The target is a bacterial protein containing a DUF4288 domain, and the binder is a nanobody. This document reports predictions: the structures and the effects on binding are all computed, and none is measured.

Target sequence: MSWYAVKSLYHFGIKESGKNIYEERIVCFKAKSFDSAHAKALKEAEKYAKDCNFELHPEQSAYKQDGKKLRNGYEVWSVLYESDLDLEAFYNEHYLKYDYNPDS

Starting nanobody: QVQLQESGGGLVQAGGSLRLSCAKSGRTDSIQTTGWFRQAPGKEREFVAAILWSDGISNYADSVKGRFTILRDKGMNTAYLQMNSLEPEDTAVYYCAASESDKFLRSGFVFWGQGTQVTVSS

A model of the two together, with the target as the first chain:
Amino acid sequence: MSWYAVKSLYHFGIKESGKNIYEERIVCFKAKSFDSAHAKALKEAEKYAKDCNFELHPEQSAYKQDGKKLRNGYEVWSVLYESDLDLEAFYNEHYLKYDYNPDS
Amino acid sequence: QVQLQESGGGLVQAGGSLRLSCAKSGRTDSIQTTGWFRQAPGKEREFVAAILWSDGISNYADSVKGRFTILRDKGMNTAYLQMNSLEPEDTAVYYCAASESDKFLRSGFVFWGQGTQVTVSS
Repeated sequence: MSWYAVKSLYHFGIKESGKNIYEERIVCFKAKSFDSAHAKALKEAEKYAKDCNFELHPEQSAYKQDGKKLRNGYEVWSVLYESDLDLEAFYNEHYLKYDYNPDS
Repeated sequence: QVQLQESGGGLVQAGGSLRLSCAKSGRTDSIQTTGWFRQAPGKEREFVAAILWSDGISNYADSVKGRFTILRDKGMNTAYLQMNSLEPEDTAVYYCAASESDKFLRSGFVFWGQGTQVTVSS
């Protein structure tokens, strides 16, 4: 069995401005395969969403971890993106556009 | 100790509006979430709405979306529930609750008010 990180997306709530707040949440599971990891993650995500009154998006992303035990330098998550943008423009378009600011 | 005091309940005709208030007092610096629950006779207590104290993010039960609005005033240490388009099915005792969690996890609501009655007549 290996460790898998599985990412799910939830509608968390609504800001005073009326903007929607979303949560990307990554949870790890010991599993025999990607299929088993996805199944475990779905059960956990459904319980979490029900307990918090969140709406769960059905799509999941999974990453098979190479490590057995947390230590400094343990690779928890890795995903590749393909884009025509250079690094700075990619960072701005992909990461900053939707940044949540709790102080605004 | 955290104390919660509800006010604003009463009798209203269907289609009407009410605004509930929940004043917090005591050691409130650890409170991150304030919410409203309700309990009709013979039913289990159910979640209505909650708001994160610091940033004002709110979450609503499906049955009240579009009709109820939860608000907070940090200066007054008070949360409000504006209830519009009230229906007889909204008749219940409404409880203010508070949590030290920064999510809307139901089990995290451990501080409770005494409740205020809302009655919606047809």

Residues are numbered sequentially along each chain, without an antibody numbering scheme. The site on the target includes strand residues F12 to K15, I21, E23 and R25, helix residues Y48 and K50 to C52, and loop residues E16, N53, F54, Y100 and P102. The nanobody meets it with two loops, CDR2 and CDR3, and a few framework residues. Each trial makes one substitution in the running best, which begins as the starting nanobody.

## Trial 1: S58D

In the computational model, does S58D in CDR2 tighten or loosen the complex? It loosens it greatly, and the substitution is dropped. Serine pairs backbone to backbone with target I14 and adds another hydrogen bond to that residue's backbone. With aspartate, the nanobody finds no reliable placement, so there are no new contacts to read. A negative charge may be unwelcome so near target E16.

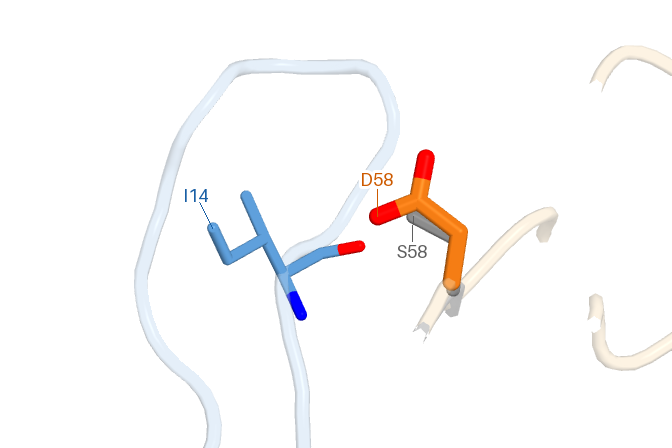
S58D beside target I14, with the old side chain in gray, the new one in orange and target residues in blue. Each close-up shows one of several predicted models, with close polar atoms joined by dashes; the description keeps to bonds found in a majority of the models.

## Trial 2: L105P

Is L105P in CDR3 harmful or helpful? Neither, apparently: predicted binding is about the same, and leucine stays. Leucine rests against D51 and C52 of the target helix. Proline keeps only C52, while binder K103 picks up contact with target F12. The loop seems to tolerate a small, rigid residue here without profiting from it.

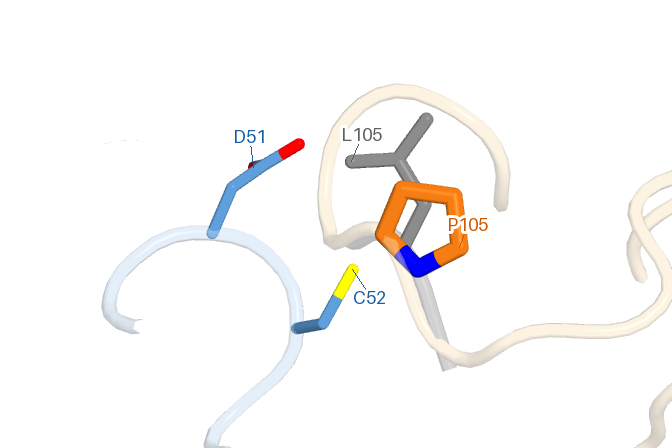
L105P with target D51 and C52.

## Trial 3: N59S

Could you say whether N59S in CDR2 is a favourable change? It is predicted to be unfavourable, so asparagine stays. Asparagine hydrogen-bonds to the backbones of target F12 and N53, and also bonds to and lies against the rest of N53. Serine retains the bonds to N53 but loses that close fit and the link to F12. Binder K103 gains contact with F12, without making up the loss. Serine is probably too short to bridge the target's strand and loop.

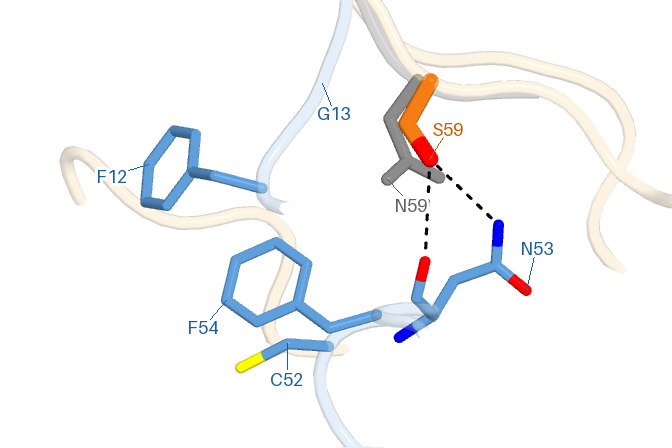
N59S among target F12, G13, C52, N53 and F54.

## Trial 4: K103R

If K103R were made in CDR3, would binding suffer? No, it is expected to hold steady, and the running best keeps lysine. Lysine forms a salt bridge with target E23 and both hydrogen-bonds to and leans on Y48, though it lies near the like charge of R25. Arginine preserves the E23 and Y48 interactions and avoids the close approach to R25, with no evident reward. Either long, positive side chain appears to serve.

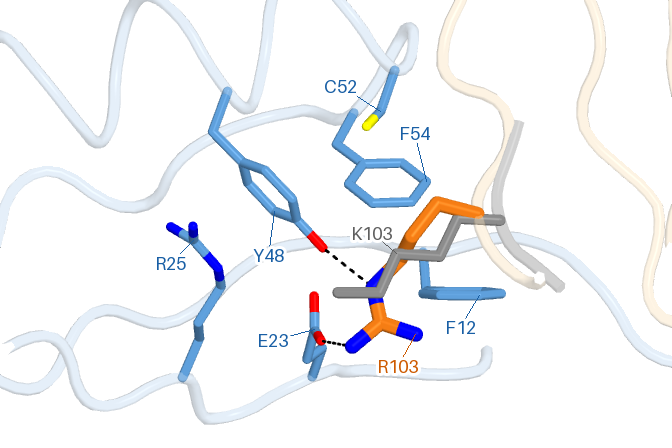
K103R with target E23, R25, Y48 and neighbouring residues.

## Trial 5: L105F

Does L105F cost us anything in binding? No, the model predicts a gain, and this design becomes the running best. Phenylalanine keeps leucine's contacts with target D51 and C52 and also reaches Y48. Elsewhere, binder K103 meets target F12, and binder R106 hydrogen-bonds to target N53. The broad ring plausibly helps by covering more of the helix, including a tyrosine that neither leucine nor proline reaches.

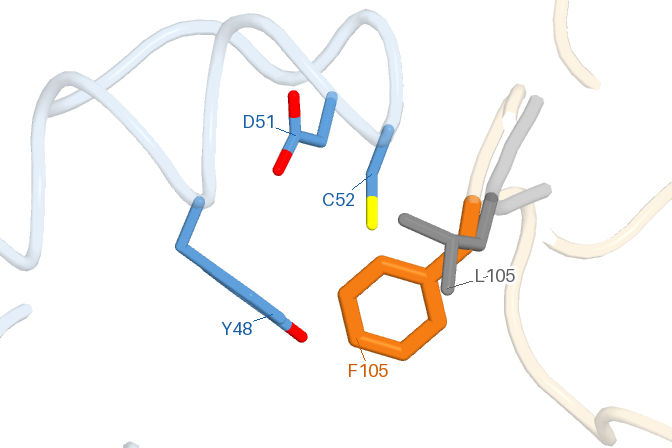
L105F with target Y48, D51 and C52.

## Trial 6: D55N

Does D55N in CDR2 tighten or loosen the modelled complex? Neither; it is essentially unchanged, and aspartate stays. In the running best, aspartate hydrogen-bonds to target Y100 and nestles against Y100 and P102. Asparagine keeps just the hydrogen bond, and the bond from binder R106 to target N53 disappears. Since the amide is nearly the same shape but neutral, the negative charge seems dispensable.

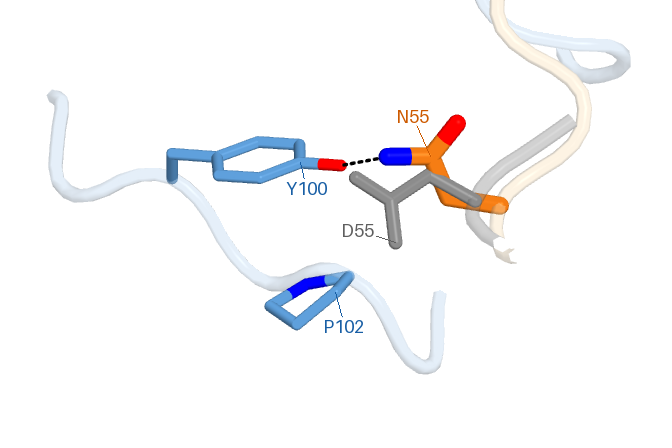
D55N beside target Y100 and P102.

## Trial 7: D55I

Is D55I harmful or helpful? Apparently neither, according to the prediction, so it is not carried forward. Isoleucine cannot make aspartate's hydrogen bond to target Y100, and it only grazes Y100 and P102. Binder R106 again loses its bond to target N53. A hydrogen bond can look useful in a structure and yet, as these seem to, contribute little overall.

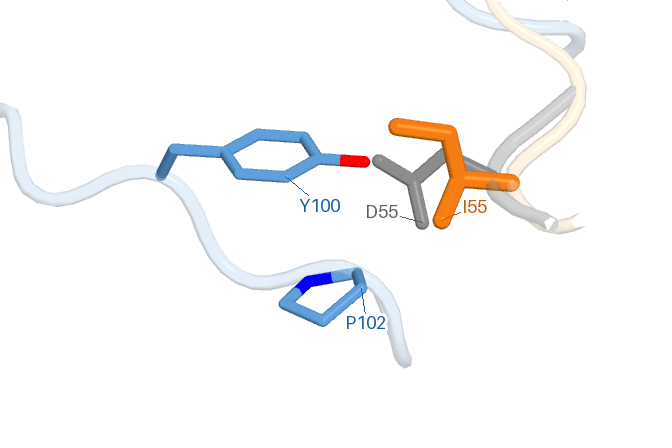
D55I beside target Y100 and P102.

## Trial 8: F104W

Would you call F104W in CDR3 favourable for binding? No, it is predicted to be strongly unfavourable, and phenylalanine stays. Phenylalanine sits among target F12, C52 and F54, whereas tryptophan touches only F12.

The rest of the interface shifts too. Binder L52 leaves target F12, and binder S58 and N59 each lose a hydrogen bond, to the backbones of target I14 and F12 respectively. New contacts from binder F47 and N59 to target C52, and from binder I57 to target K15, do not compensate. The larger ring probably does not fit this hydrophobic patch and displaces the nanobody.

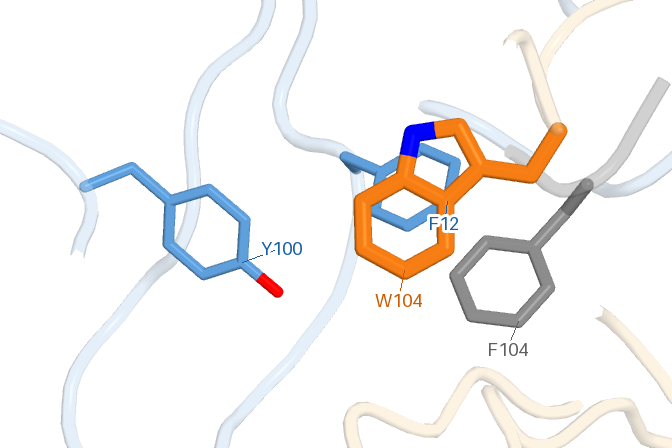
F104W with target F12 and Y100, the old binder laid onto the new pose.

## Trial 9: N59Y

If N59Y were made, would binding suffer? Yes, badly in the model, and the substitution is discarded. Asparagine ties the backbone of target F12 to N53, but with tyrosine no trustworthy arrangement of the complex emerges. Taken with the serine result, this suggests a space that needs a polar group of just the right reach, with serine too short and tyrosine too bulky.

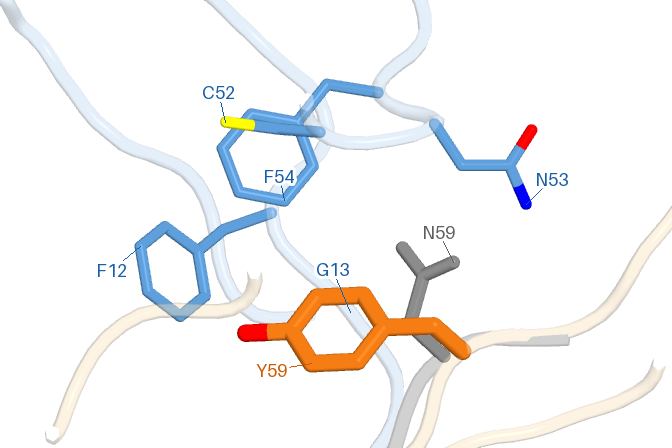
N59Y among target F12, G13, C52, N53 and F54.

## Trial 10: S58L

Does S58L cost us any binding? No, predicted binding improves, and leucine joins F105 in the running best. The backbone pairing with target I14 survives. Serine's additional hydrogen bond gives way to side-chain contact with target I14 and E16, while binder R106 loses its bond to target N53. Covering isoleucine and the nonpolar stem of glutamate with an uncharged side chain seems worth more than the bonds surrendered.

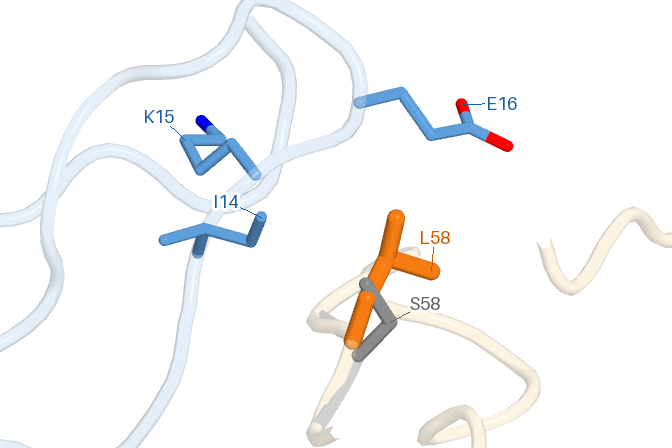
S58L alongside target I14, K15 and E16.

## Trial 11: L58D

In the model, does L58D tighten or loosen the complex? It loosens it severely, so leucine remains. Leucine pairs with the backbone of target I14 and covers I14 and E16; aspartate once more leaves the nanobody without a dependable binding position. Neutral serine is tolerated here and leucine preferred, which points to the charge as the likely problem. It would face both a hydrophobic side chain and another acid.

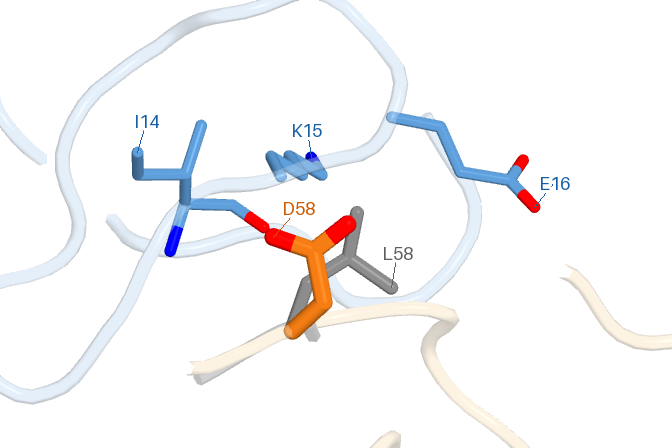
L58D alongside target I14, K15 and E16.

## Trial 12: F104L

Is F104L harmful or helpful? Very harmful, the prediction suggests, and it is set aside. Of phenylalanine's target partners, F12, C52 and F54, leucine retains only F54. Neighbouring binder K103 also loses its snug contact with target F12 and Y48. Being hydrophobic is evidently not enough. With tryptophan faring poorly too, the patch appears to call for the size and flat shape of a phenyl ring.

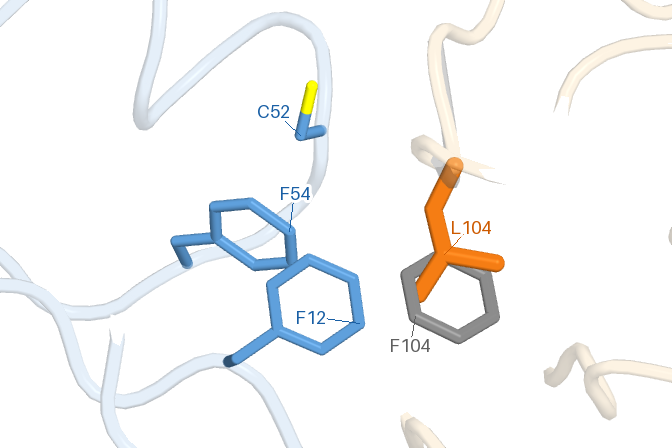
F104L with target F12, C52 and F54.

## Trial 13: I57V

Can you tell whether I57V in CDR2 is a favourable change? It is neutral in the model, and isoleucine stays. Valine is one carbon smaller but touches the same target residues: F12, G13, I21 and Y100. Binder D55 also regains contact with target P102. A branched, nonpolar side chain of either size seems to fill this spot adequately.

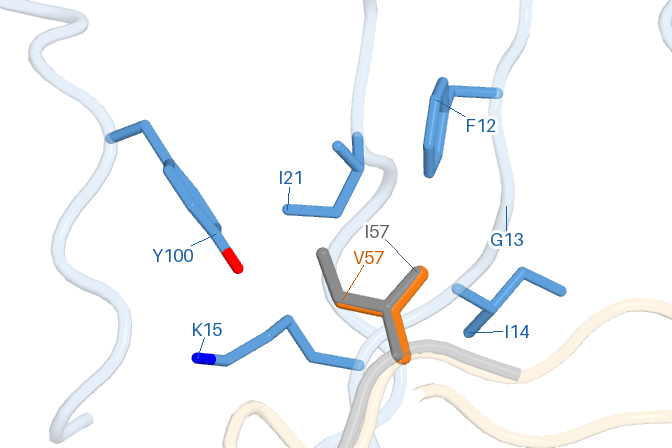
I57V with target F12, G13, I21, Y100 and neighbouring residues.

## Trial 14: R106S

If R106S were made in CDR3, would binding suffer? No, computed binding stays about level, and arginine is retained. Arginine holds target D51 through a hydrogen bond between backbones, and serine makes the same bond. Meanwhile, binder N59 trades the backbone of target F12 for that of C52. Position 106 appears to work through its main chain, leaving the side chain some freedom.

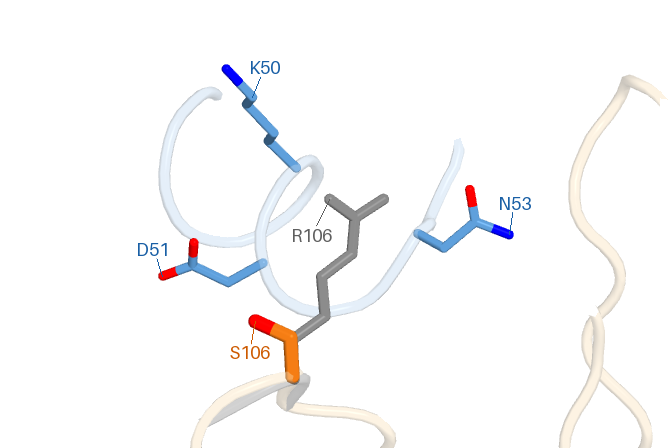
R106S near target K50, D51 and N53.

## Trial 15: K103F

Does K103F cost us anything in binding? Yes, a loss is predicted, and lysine stays. Phenylalanine keeps contact with target F12 and Y48, adds C52 and F54, and removes the like charge near R25. However, it forfeits the salt bridge to E23 and the hydrogen bond to Y48. Arginine keeps both and holds level, so these polar interactions probably matter more than the added hydrophobic contact.

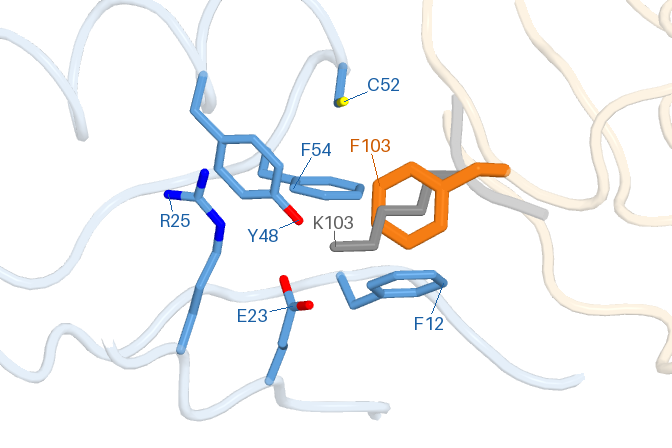
K103F with target F12, E23, R25, Y48, C52 and F54.

## Trial 16: I57G

Does I57G tighten or loosen the computed complex? It loosens it a great deal and is not adopted. Isoleucine fits against target F12, G13, I21 and Y100, while glycine merely brushes I14 and I21. Binder K103 also loses target F12, although binder D55 gains P102. Removing the side chain likely leaves a hollow that even valine is large enough to fill.

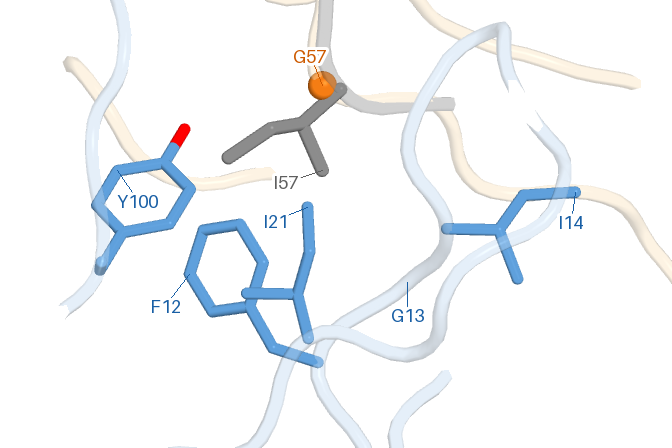
I57G with target F12, G13, I14, I21 and Y100.

## Trial 17: I57R

Is I57R harmful or helpful? Severely harmful, by the model's account, so isoleucine is kept. Arginine still touches target F12, I21 and Y100, missing only G13. Binder K103 loses target F12, while binder D55 and N59 gain contact with target P102 and N53 respectively. These modest changes hardly explain so large a drop. A plausible cause is the cost of placing a long, charged side chain in largely nonpolar surroundings.

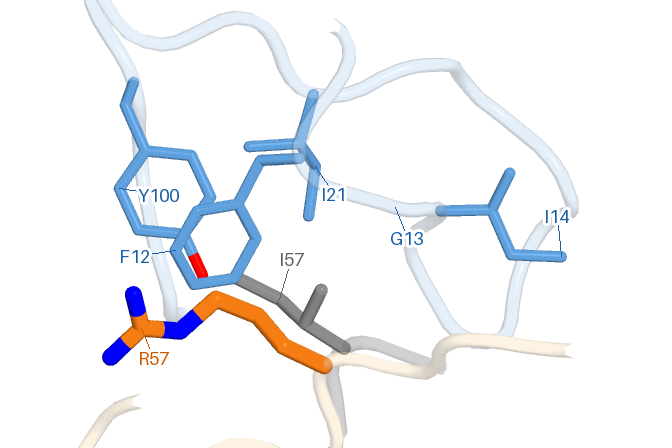
I57R with target F12, G13, I14, I21 and Y100.

## Trial 18: D55G

Would you say D55G is favourable for binding? Yes, it is predicted to be favourable, and it enters the running best. Aspartate's hydrogen bond to target Y100 is replaced by a bond between the backbones of glycine and target P102. Next door, binder G56 pairs with the backbone of target E16, and framework R72 settles against E16, its salt-bridge partner. Asparagine and isoleucine made little difference on an earlier running best, so the benefit may come from glycine's flexibility and small size, which could let the loop lie closer.

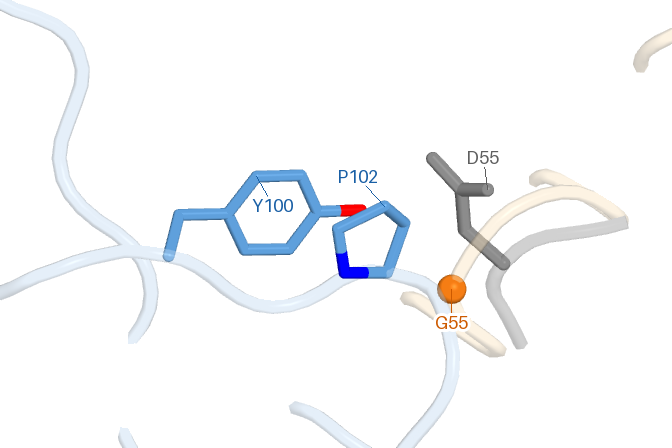
D55G beside target Y100 and P102.

## What the target wants

The best design overall carries D55G/S58L/L105F. It is predicted to bind far better than the starting nanobody, though its modelled interface is only moderately certain.

Final nanobody: QVQLQESGGGLVQAGGSLRLSCAKSGRTDSIQTTGWFRQAPGKEREFVAAILWSGGILNYADSVKGRFTILRDKGMNTAYLQMNSLEPEDTAVYYCAASESDKFFRSGFVFWGQGTQVTVSS

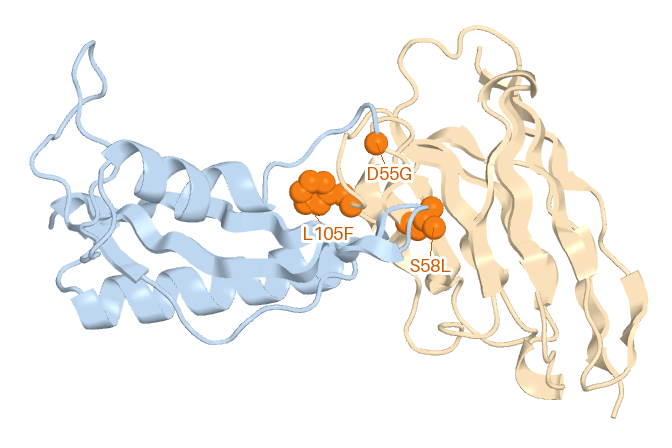
The final complex, with the target in pale blue, the binder in pale orange and the side chains that differ from the start as orange spheres.

In CDR2, the predictions favor glycine at 55, with the loop's backbone bonding to target P102 and E16. They favor isoleucine or valine at 57 against target F12, G13, I21 and Y100, leucine at 58 along target I14 and E16, and asparagine at 59 between target F12 and N53.

In CDR3, they favor lysine or arginine at 103 for target E23 and Y48, phenylalanine at 104 among target F12, C52 and F54, and phenylalanine at 105 over the helix. Position 106 bonds to target D51 through its backbone and accepts either arginine or serine. Binder F47, L52, Y60 and R72 also touch the target, but their preferences are untested.

The predictions argue against aspartate at 58, glycine or arginine at 57, and trading the positive charge at 103 for a ring. Above all, they favor a close match of size and shape at 59 and 104, where both the smaller and the larger replacements weaken the modelled complex.